# Reshaping an antibody interface on a DsrE family protein

The surface covered by this antibody Fv on its target, a bacterial DsrE family protein, was made of two helices and the loops around them. Both helices carried acidic side chains, and one ended in a stretch of small residues. Beside them lay a loop with aspartates, a lysine and a proline.

Target sequence: MCANAELPPFRLSRVPKILVHMTSGPESPTRAALGFLVAKAAVEEGHEVVLFLAGDSVQLLRDSVLDSLVGLGTGSLRESYDAVVASGARIYASGMSSKARGLGEEDLDDKPVELAMPNKLVQLALESDRVLTY

Starting antibody: VH: EVQLVESGGGLIQPGGSLRLSCAASGFTLSSYIMSWVRQAPGKGLEWVSVIFLSGITYYADSVKGRFTISRDNSKNTLYLQMNSLRAEDTAVYYCARGFYAPLMGVWGQGTTVTVSS VL: DIQLTQSPSFLSASVGDRVTITCRASQGIGYALAWYQQKPGKAPKLLIYAAKRLLSGVPSRFSGSGSGTEFTLTISSLQPEDFATYYCLHVSNSITFGLGTKVEIK

Modelled complex:
């Protein structure tokens, strides 16, 4: 007779997590727009999404860029950004990259973006199931 | 014209089963996040279930294990299978199309489910 | 789980009044909050997403503010068509409605 331990039935349900790491800004409009478009697609697929903007990609957080940037075949940056924001996805931006490019309160005040340092990016990468970089 | 039409509501006894349908027109249902939301008489809105483009589904704790959301893409129709119905499931059931990731921008007019002896 | 607490539950107002409705989240939700309007016998309508982004076609007298745990819907000058129930909604890995605020005539 095999001894059977009675264990409570418990299953952890794990939502796939994707980090979208962005480095392309308005100098590369298709790649920049693709970053937010892919994040939108991942949210629409039911995945947990977090974004980290570094380098030139922090420039995308200016309203003038958000409202005007369109990549070839991507649709508007604003459309994808609004969808990502509406989903509740966490958006981080490099504090160093933002300071270097003069992003201030007027750019960030009304945006759901948290400034962070490189160690946060490494932490997010280690916590994610996949990392995509644009 | 984008439209959602729910059907399949009615009067059912506790413990019974019922399947709600939501026929979509003017758009491809599988290209959008779809939800069921209910409202008990005189009460607020309660999210019931969502299906994502991938087919991943989520449920409110109050219905988990009893309700199943599904879709038939060939018929452009969303379903809610409701089993082991209880009196507290009495509500108007709305289907809704996602606007931006599961926010609901387009709603049907609802179908009424009454669970009573 | 995140809970949303709306206040007040009922609000009596006259046409032309400024109306303020509050929604409080049980923990920080950033800007992941939406506002819906529902008239009797009708399906809800989305007004505001991301706490303050007005949906196209919604009158400019509606505005949203707040972040974190405290959010406000404001109607700057109440119109006859604005008498309705207003719900806040949190959207992330879950979907949670507030219990609603009914705005009534006087």
């Amino acid at each position: 007779m095999c001894a059977n331990a009675e264990l409570p039935p418990f299953r952890l349900s794990r939502v796939p997590k994707i980090l979208v790491h962005m480095t392309s800004g308005p100098e590369s409009p298709t790649r920049a727009a693709l970053g937010f478009l892919v994040a939108k697609a991942a949210v629409e697929e039911g995945h947990e999404v977090v974004l980290f903007l570094a380098g030139d990609s922090v420039q995308l957080l200016r309203d003038s860029v958000l409202d005007s940037l369109v990549g070839l075949g991507t649709g508007s940056l604003r459309e994808s950004y609004d969808a990502v924001v509406a989903s509740g996805a966490r958006i981080y931006a490099s504090g160093m990259s933002s300071k270097a490019r003069g992003l201030g309160e007027e750019d960030l005040d009304d945006k759901p973006v948290e400034l962070a340092m490189p160690n946060k990016l490494v932490q997010l990468a280690l916590e994610s199931d996949r990392v995509l970089t644009y | 014209e984008v439209q959602l039409v729910e059907s399949g509501g009615g009067l059912i006894q506790p413990g019974g089963s019922l399947r709600l349908s939501c026929a979509a027109s003017g758009f491809t249902l599988s290209s959008y996040i779809m939800s069921w939301v209910r409202q008990a008489p005189g009460k607020g809105l309660e999210w019931v279930s969502v299906i994502f483009l991938s087919g991943i589904t989520y449920y409110a704790d109050s219905v988990k294990g009893r309700f199943t959301i599904s879709r038939d893409n060939s018929k452009n129709t969303l379903y809610l299978q409701m089993n082991s119905l209880r009196a507290e499931d009495t509500a108007v059931y709305y289907c809704a199309r996602g606007f931006y990731a599961p926010l609901m921008g387009v709603w049907g007019q609802g179908t009424t489910v009454t669970v009573s002896s | 789980d995140i809970q949303l607490t709306q206040s007040p539950s009922f609000l009596s107002a006259s046409v032309g009044d400024r109306v303020t409705i509050t929604c409080r989240a049980s923990q920080g939700i950033g800007y992941a909050l939406a506002w819906y309007q529902q008239k009797p016998g009708k399906a809800p309508k989305l007004l505001i997403y991301a706490a303050k982004r007005l949906l196209s076609g919604v009158p400019s007298r509606f505005s949203g503010s707040g972040s974190g745990t405290e959010f406000t819907l404001t109607i700057s000058s109440l119109q006859p068509e604005d008498f309705a129930t207003y719900y806040c909604l949190h959207v992330s890995n879950s979907i949670t409605f507030g219990l609603g605020t009914k705005v009534e005539i006087k």

Residues are numbered sequentially along each chain, not by an antibody convention. All structures and binding effects here were computed, and only experiments could confirm them.

In the starting model, heavy-chain I33, F52, L53, S54 and A101 gathered around target V43 to G46, at the end of the first helix. Heavy-chain Y58 rested on target V15, and heavy-chain Y100 lay along the second helix. Light-chain Y31 and K52 met the loop from target D109 to P112, while light-chain R53 formed a salt bridge with target D82, close to the like charge of target R78. This design was the first reference, the running best against which mutants were compared.

## Heavy-chain F52R

Heavy-chain F52R, in CDR-H2, was a large predicted loss. The phenylalanine had lain against target E45 and G46, and with arginine the antibody could not be placed reliably. A positive charge might seem suited to a neighbouring glutamate, but the site probably needed a flat ring over the end of the helix.

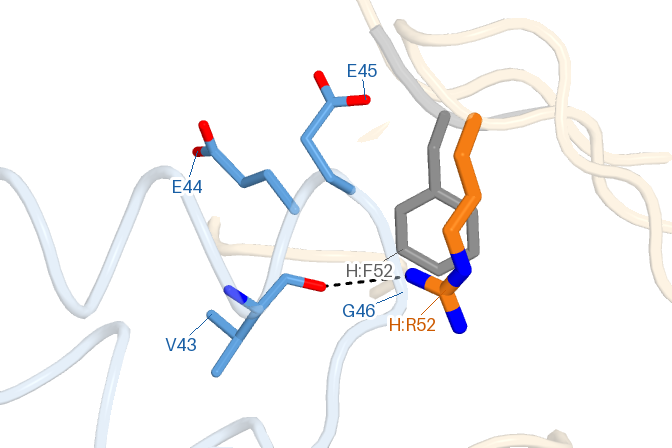
Heavy-chain F52R, with the old side chain in gray, the new one in orange, and target V43, E44, E45 and G46 in blue. In every panel, a dashed line is a polar contact in that particular model; the description keeps to bonds found in a majority of the models.

## Heavy-chain F52W and L53F with light-chain Y31H

Combining heavy-chain F52W and L53F with light-chain Y31H made a far poorer predicted binder. In the reference, heavy-chain F52 and L53 covered target E44 to G46, with a backbone hydrogen bond from L53 to target E44. Light-chain Y31 touched target K111 and P112 and hydrogen-bonded to the backbone of D109. The larger rings may have crowded CDR-H2, but the mutant had no dependable binding geometry and no single mutation could be blamed.

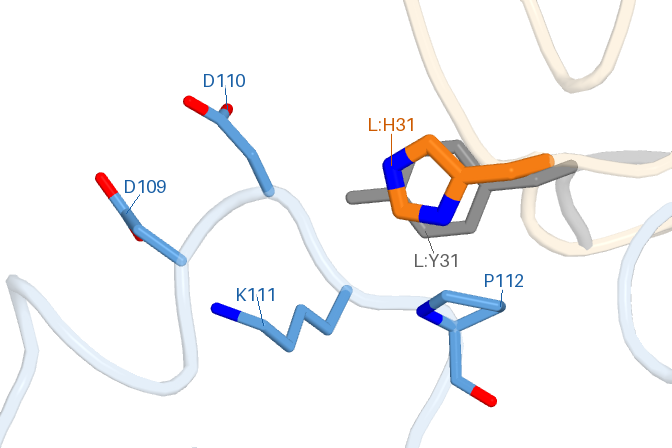
Light-chain Y31H beside target D109 to P112, with the mutant laid onto the earlier design's pose.

## Heavy-chain Y100V

Computed binding went down with heavy-chain Y100V, in CDR-H3. Tyrosine had spanned target D82, A83 and A86, whereas valine reached only the alanines. The antibody shifted and heavy-chain P102 met target S87, which apparently did not make up for the ring's broad coverage of the helix.

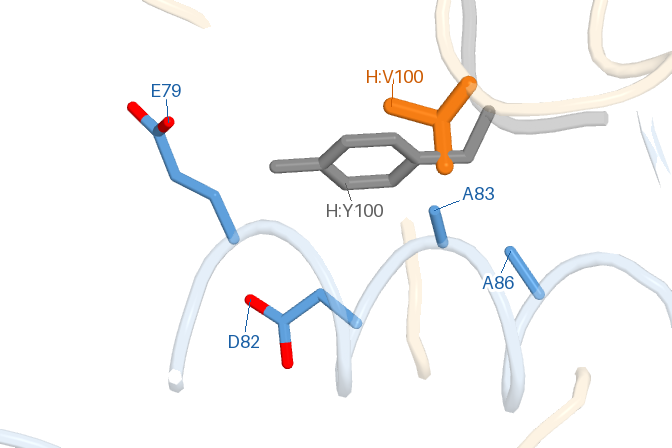
Heavy-chain Y100V with target E79, D82, A83 and A86.

## Light-chain K52V

Light-chain K52V, in CDR-L2, was predicted to be harmful. The lysine had rested against target D110 and formed a salt bridge with it. Valine, short and uncharged, only grazed the aspartate, so the missing charge pair was the likely cost.

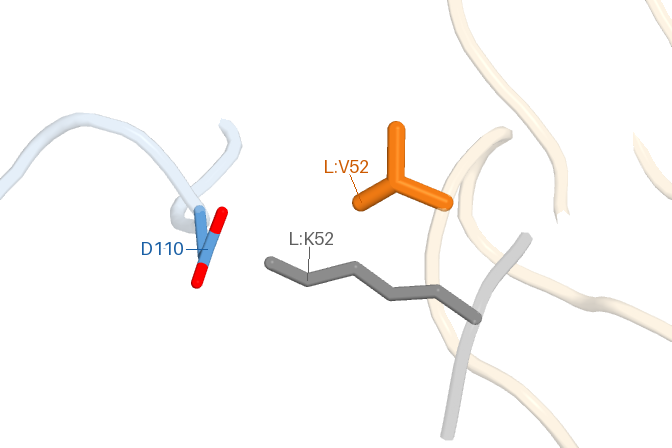
Light-chain K52V next to target D110.

## Heavy-chain F52Y

The modelled interface improved with heavy-chain F52Y, and this mutant became the reference. Tyrosine kept the contacts with target E45 and G46 and added E44. The antibody also shifted, so that heavy-chain Y58 and light-chain N93 hydrogen-bonded to the backbone of target G46 and light-chain V91 met target S87. A ring with a polar tip plausibly suited this acidic edge, though some of the benefit may have come from the new seating.

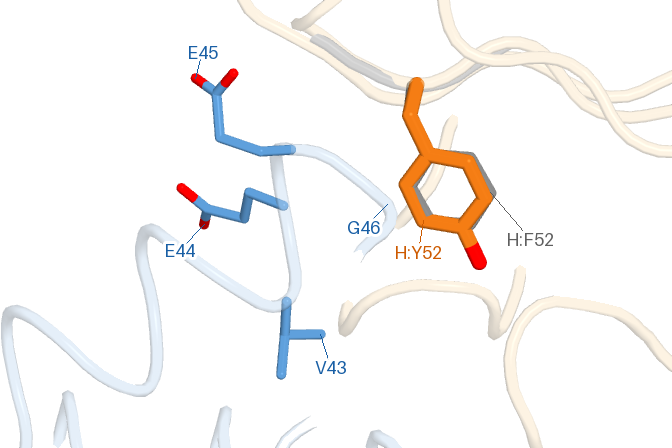
Heavy-chain F52Y with target V43 to G46.

## Light-chain S92G

Light-chain S92G, in CDR-L3, gave a poorer predicted binder. Serine and glycine alike only brushed target S87, and the differences lay elsewhere. Heavy-chain Y52 lost target E44, light-chain A32 lost target G88, and light-chain N93 lost its hydrogen bond to target G46. In exchange, heavy-chain A101 reached target S87 and light-chain Y31 engaged target D109 and K111. Glycine frees the backbone and may have loosened the loop that positioned light-chain N93.

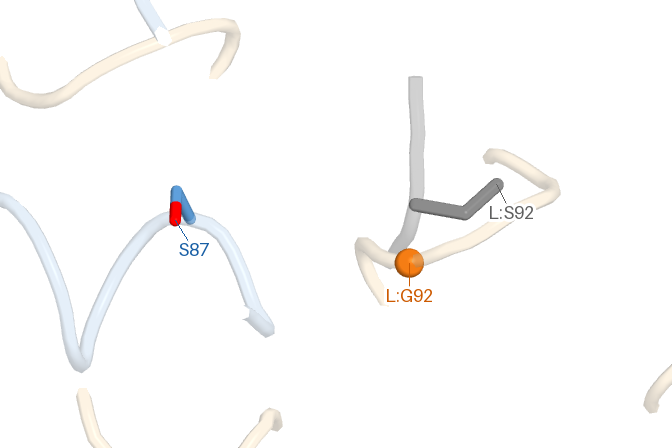
Light-chain S92G beside target S87.

## Heavy-chain I33T

Heavy-chain I33T, in CDR-H1, brought a predicted gain and joined F52Y in the reference. Isoleucine had pressed against target E44, while threonine scarcely reached it, and light-chain A32 lost its contact with target G88. The contacts alone did not explain the gain. Possibly a smaller, polar side chain was an easier neighbour for the glutamate.

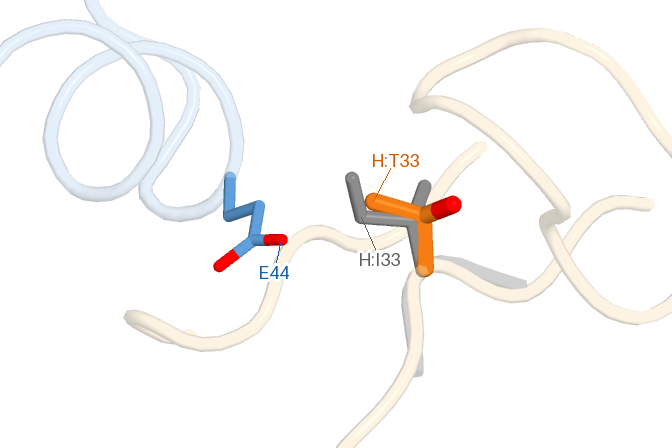
Heavy-chain I33T beside target E44.

## Light-chain Y31K

Light-chain Y31K, in CDR-L1, left computed binding about the same and was not kept. Tyrosine had touched target K111 and P112, and lysine retained only the proline. The ring seemed dispensable, and the new charge found no salt bridge with the nearby target aspartates.

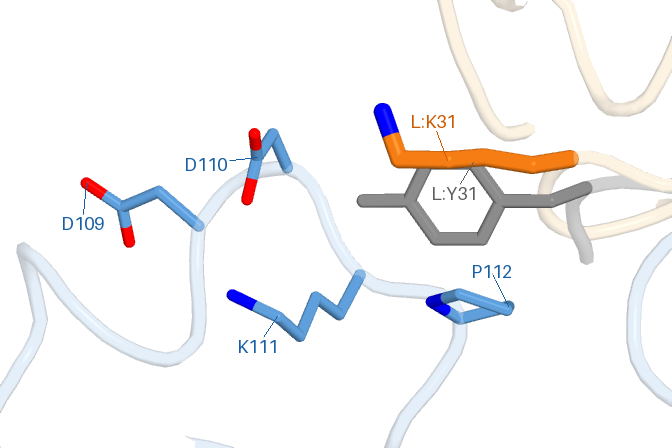
Light-chain Y31K with target D109, D110, K111 and P112.

## Light-chain S92G on the heavy-chain T33 background

When light-chain S92G was made in the reference carrying heavy-chain T33, the modelled interface deteriorated. Contact with target S87 was again marginal for both residues, but neighbouring light-chain N93 lost its hydrogen bonds to the backbone of target G46 and H47. The repeated disturbance of N93 suggested that the serine mattered through the shape of CDR-L3.

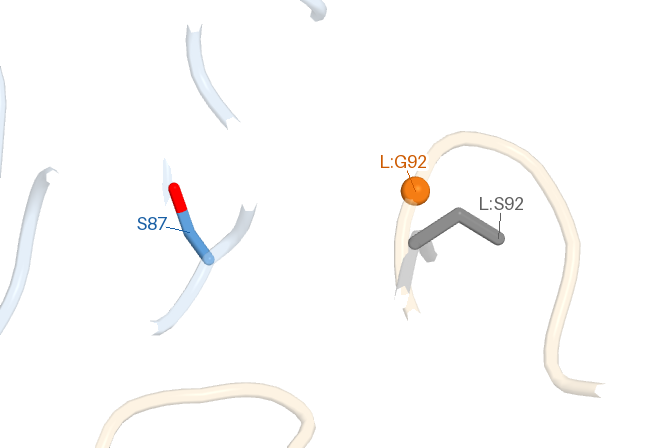
Light-chain S92G and target S87.

## Light-chain Y31Q

Light-chain Y31Q was predicted to be harmless but no real help, so the reference kept its tyrosine. Like lysine, glutamine held on to target P112 and gave up K111. Elsewhere, heavy-chain P102 and L103 gained contact with target S87 and A86 respectively, while light-chain A50 left target V85. These exchanges appeared to cancel out.

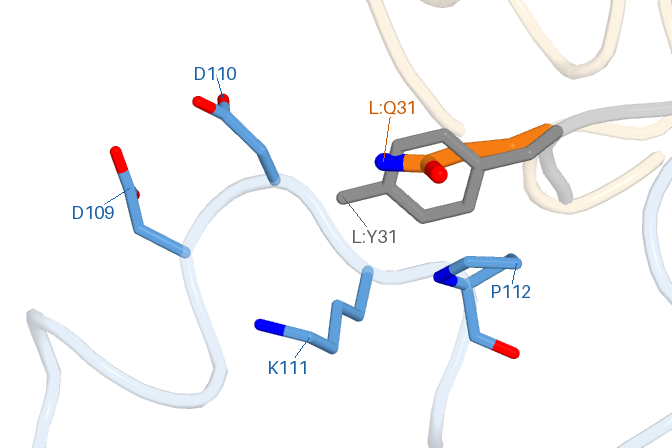
Light-chain Y31Q alongside target D109 to P112.

## Light-chain V91S

A predicted loss followed light-chain V91S, in CDR-L3. Valine had sat against target S87, and serine instead hydrogen-bonded to the backbone of target A86. Light-chain N93 also lost its bond to the backbone of target H47. A hydroxyl must give up water to form such a bond, and in this setting the trade probably did not repay the lost contacts.

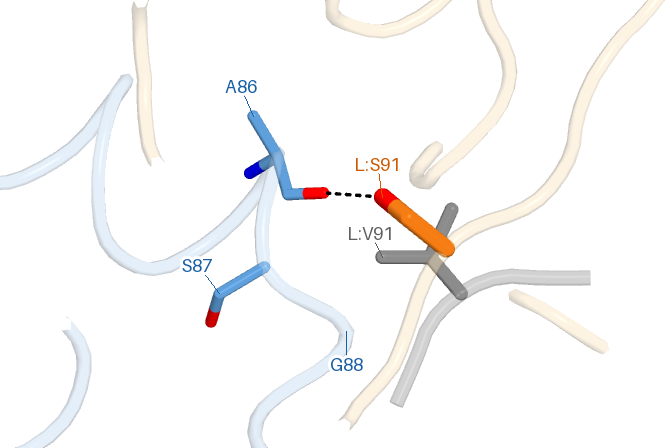
Light-chain V91S with target A86, S87 and G88.

## Heavy-chain Y52F, S54G and Y58N

The CDR-H2 mutant with heavy-chain Y52F, S54G and Y58N was a poorer predicted binder. Phenylalanine still covered target E44 to G46. Glycine hydrogen-bonded to target E45 through its backbone but lacked the serine's close fit, and asparagine lost both the tyrosine's contact with target V15 and its bond to the G46 backbone.

Light-chain A50 also left target V85, and light-chain N93 lost its bonds to target G46 and H47. The clearest local change was at heavy-chain position 58, although its share of the outcome was not isolated.

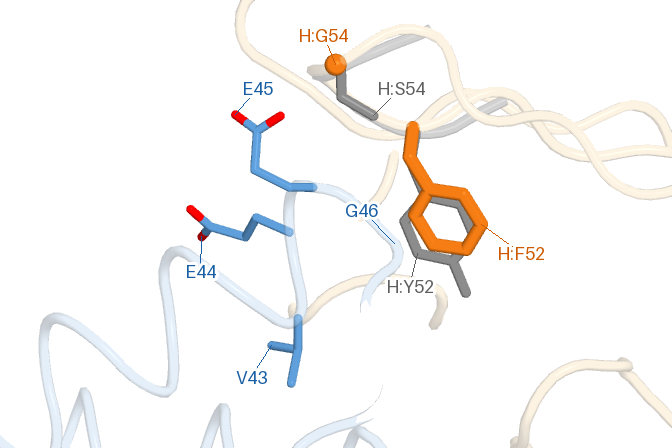
Heavy-chain Y52F and S54G with target V43 to G46.

## Light-chain G30L, Y31Q and V91S

With light-chain G30L, Y31Q and V91S together, computed binding went up, and all three passed into the reference. Glycine had made no steady contact, whereas leucine lay against target R90 and P112, where an arginine's aliphatic stem and a proline ring can offer nonpolar surface. Glutamine kept target P112, gave up K111 and hydrogen-bonded to the backbone of D110. Serine again exchanged contact with target S87 for a bond to the A86 backbone.

The antibody shifted as well. Heavy-chain Y100 left target A86 and reached K40, light-chain A50 met target A86, and light-chain K52 added a bond to the backbone of target D110. Light-chain Y49 lost target A86, and light-chain N93 lost its bond to target G46.

Since Y31Q alone had been neutral and V91S alone harmful, the leucine was a tempting explanation. It was never tested alone, however, and the other mutations may have behaved differently in the shifted complex.

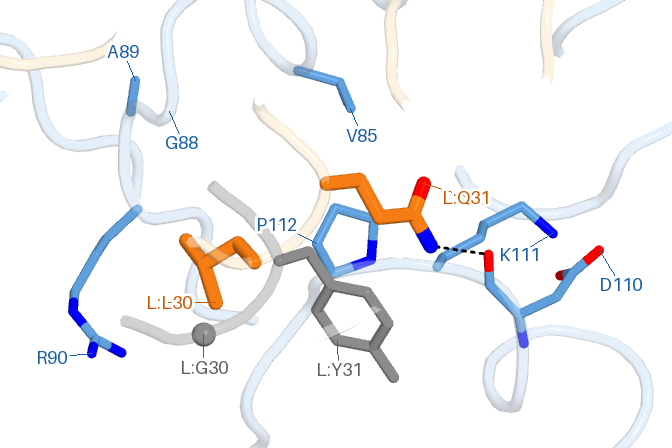
Light-chain Y31Q and G30L with target V85, G88 to R90, and D110 to P112.

## Heavy-chain L103W

Heavy-chain L103W, in CDR-H3, was predicted to be very harmful. Leucine had only skimmed target A86, and with tryptophan no convincing complex emerged. That slight contact need not have meant spare room: the indole may have crowded the target or the antibody's own loops.

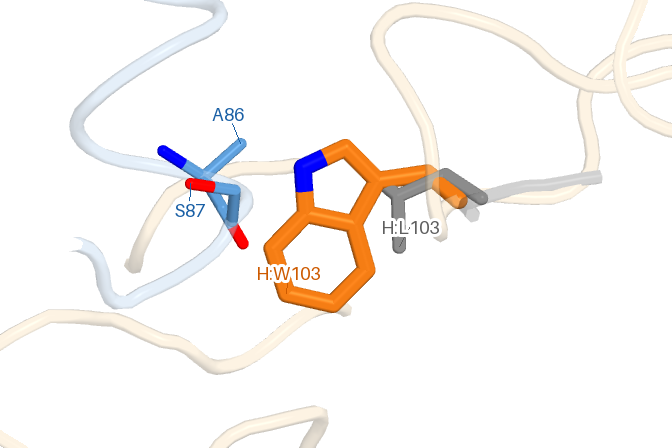
Heavy-chain L103W near target A86 and S87, with the mutant laid onto the earlier design's pose.

## Light-chain S91N

Light-chain S91N lowered computed binding. Asparagine preserved the hydrogen bond to the backbone of target A86, but heavy-chain Y100 moved from target K40 back to A86. Light-chain K52 lost its bond to the backbone of target D110, and light-chain R53 no longer rested against target R78. The longer side chain perhaps made the same bond only by nudging the antibody out of position.

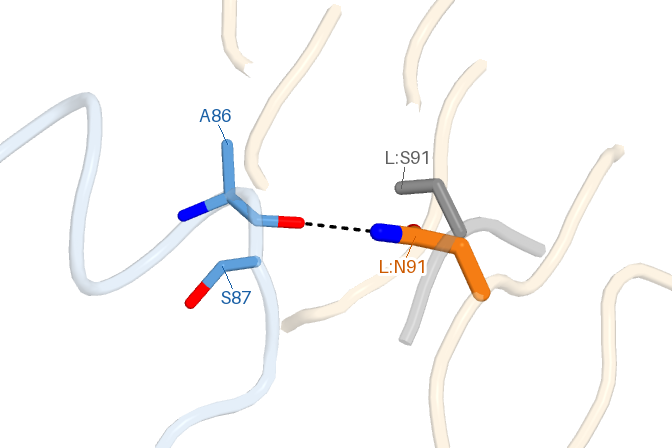
Light-chain S91N with target A86 and S87.

## Light-chain Q31W

The modelled interface deteriorated sharply with light-chain Q31W. Tryptophan spread over target D110, K111 and P112 but lacked the glutamine's bond to the D110 backbone. Light-chain Y49 and A50 came away from target D82 and A86 respectively, and heavy-chain Y100 exchanged target K40 for A86. This position had accepted tyrosine, lysine and glutamine, so the bulkier indole may have levered the light chain off the second helix.

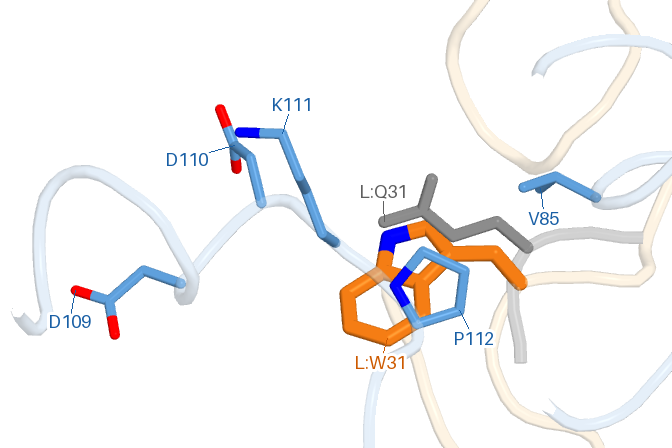
Light-chain Q31W with target V85 and D109 to P112.

## Heavy-chain S54R and A101L with light-chain S92A

Heavy-chain S54R and A101L, combined with light-chain S92A, produced a large predicted loss. In the reference, heavy-chain S54 touched target E45 and bonded to its backbone, heavy-chain A101 sat against target E44, and light-chain S92 grazed target S87 and G88. The mutant's placement was too uncertain for its contacts to be read. Larger side chains at close-fitting heavy-chain positions could have caused crowding, but the three effects could not be separated.

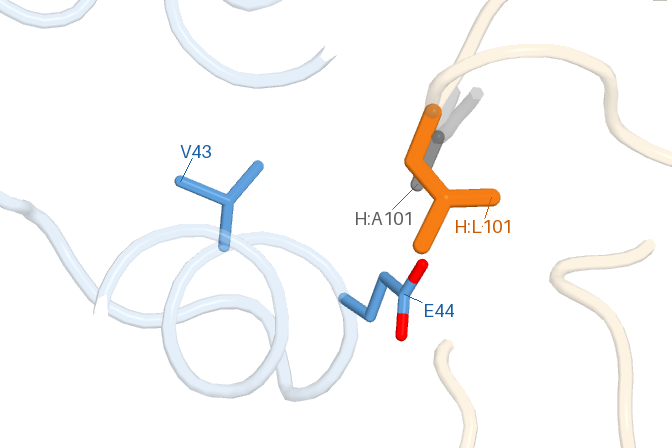
Heavy-chain A101L beside target V43 and E44.

## The final design

The best design carried heavy-chain I33T and F52Y with light-chain G30L, Y31Q and V91S. It was a far better predicted binder than the starting antibody, and its interface was modelled with confidence.

Final sequence: VH: EVQLVESGGGLIQPGGSLRLSCAASGFTLSSYTMSWVRQAPGKGLEWVSVIYLSGITYYADSVKGRFTISRDNSKNTLYLQMNSLRAEDTAVYYCARGFYAPLMGVWGQGTTVTVSS VL: DIQLTQSPSFLSASVGDRVTITCRASQGILQALAWYQQKPGKAPKLLIYAAKRLLSGVPSRFSGSGSGTEFTLTISSLQPEDFATYYCLHSSNSITFGLGTKVEIK

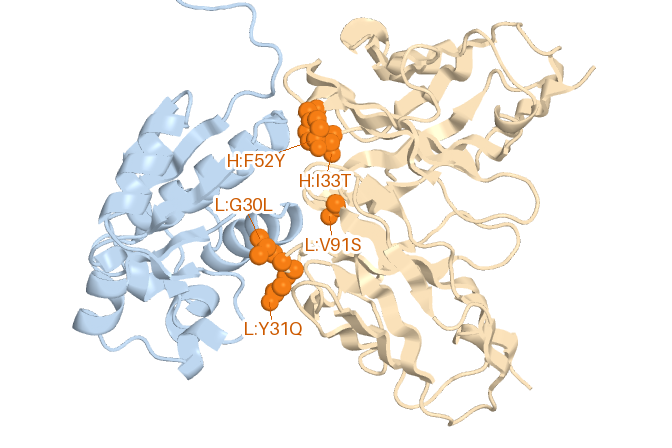
The whole final complex, with the target in pale blue, the antibody in pale orange, and the side chains that differ from the start as orange spheres.

## What the predictions favored on this target

At the end of the first helix, the predictions favored aromatic cover combined with hydrogen bonds to the target backbone. Tyrosine was the best residue tried at heavy-chain position 52, supported by heavy-chain L53, S54 and Y58 around target E44 to G46. Threonine was preferred to isoleucine at heavy-chain position 33.

Along the second helix, they favored the reach of heavy-chain Y100, with light-chain R53 paired to target D82 and light-chain Y49 and A50 close against the surface. At the adjacent loop, they favored a positive light-chain K52 opposite target D110. Nonpolar light-chain L30 on target R90 and P112 was favored as a set with light-chain Q31 and S91, both bonded to target backbone; the serine alone had been a predicted loss.

The single changes to avoid were arginine at heavy-chain position 52, valine in place of heavy-chain Y100 or light-chain K52, glycine at light-chain position 92, and asparagine in place of light-chain S91. Added bulk also called for caution, since every mutant that introduced a tryptophan, including the single mutations at heavy-chain position 103 and light-chain position 31, was a far poorer predicted binder.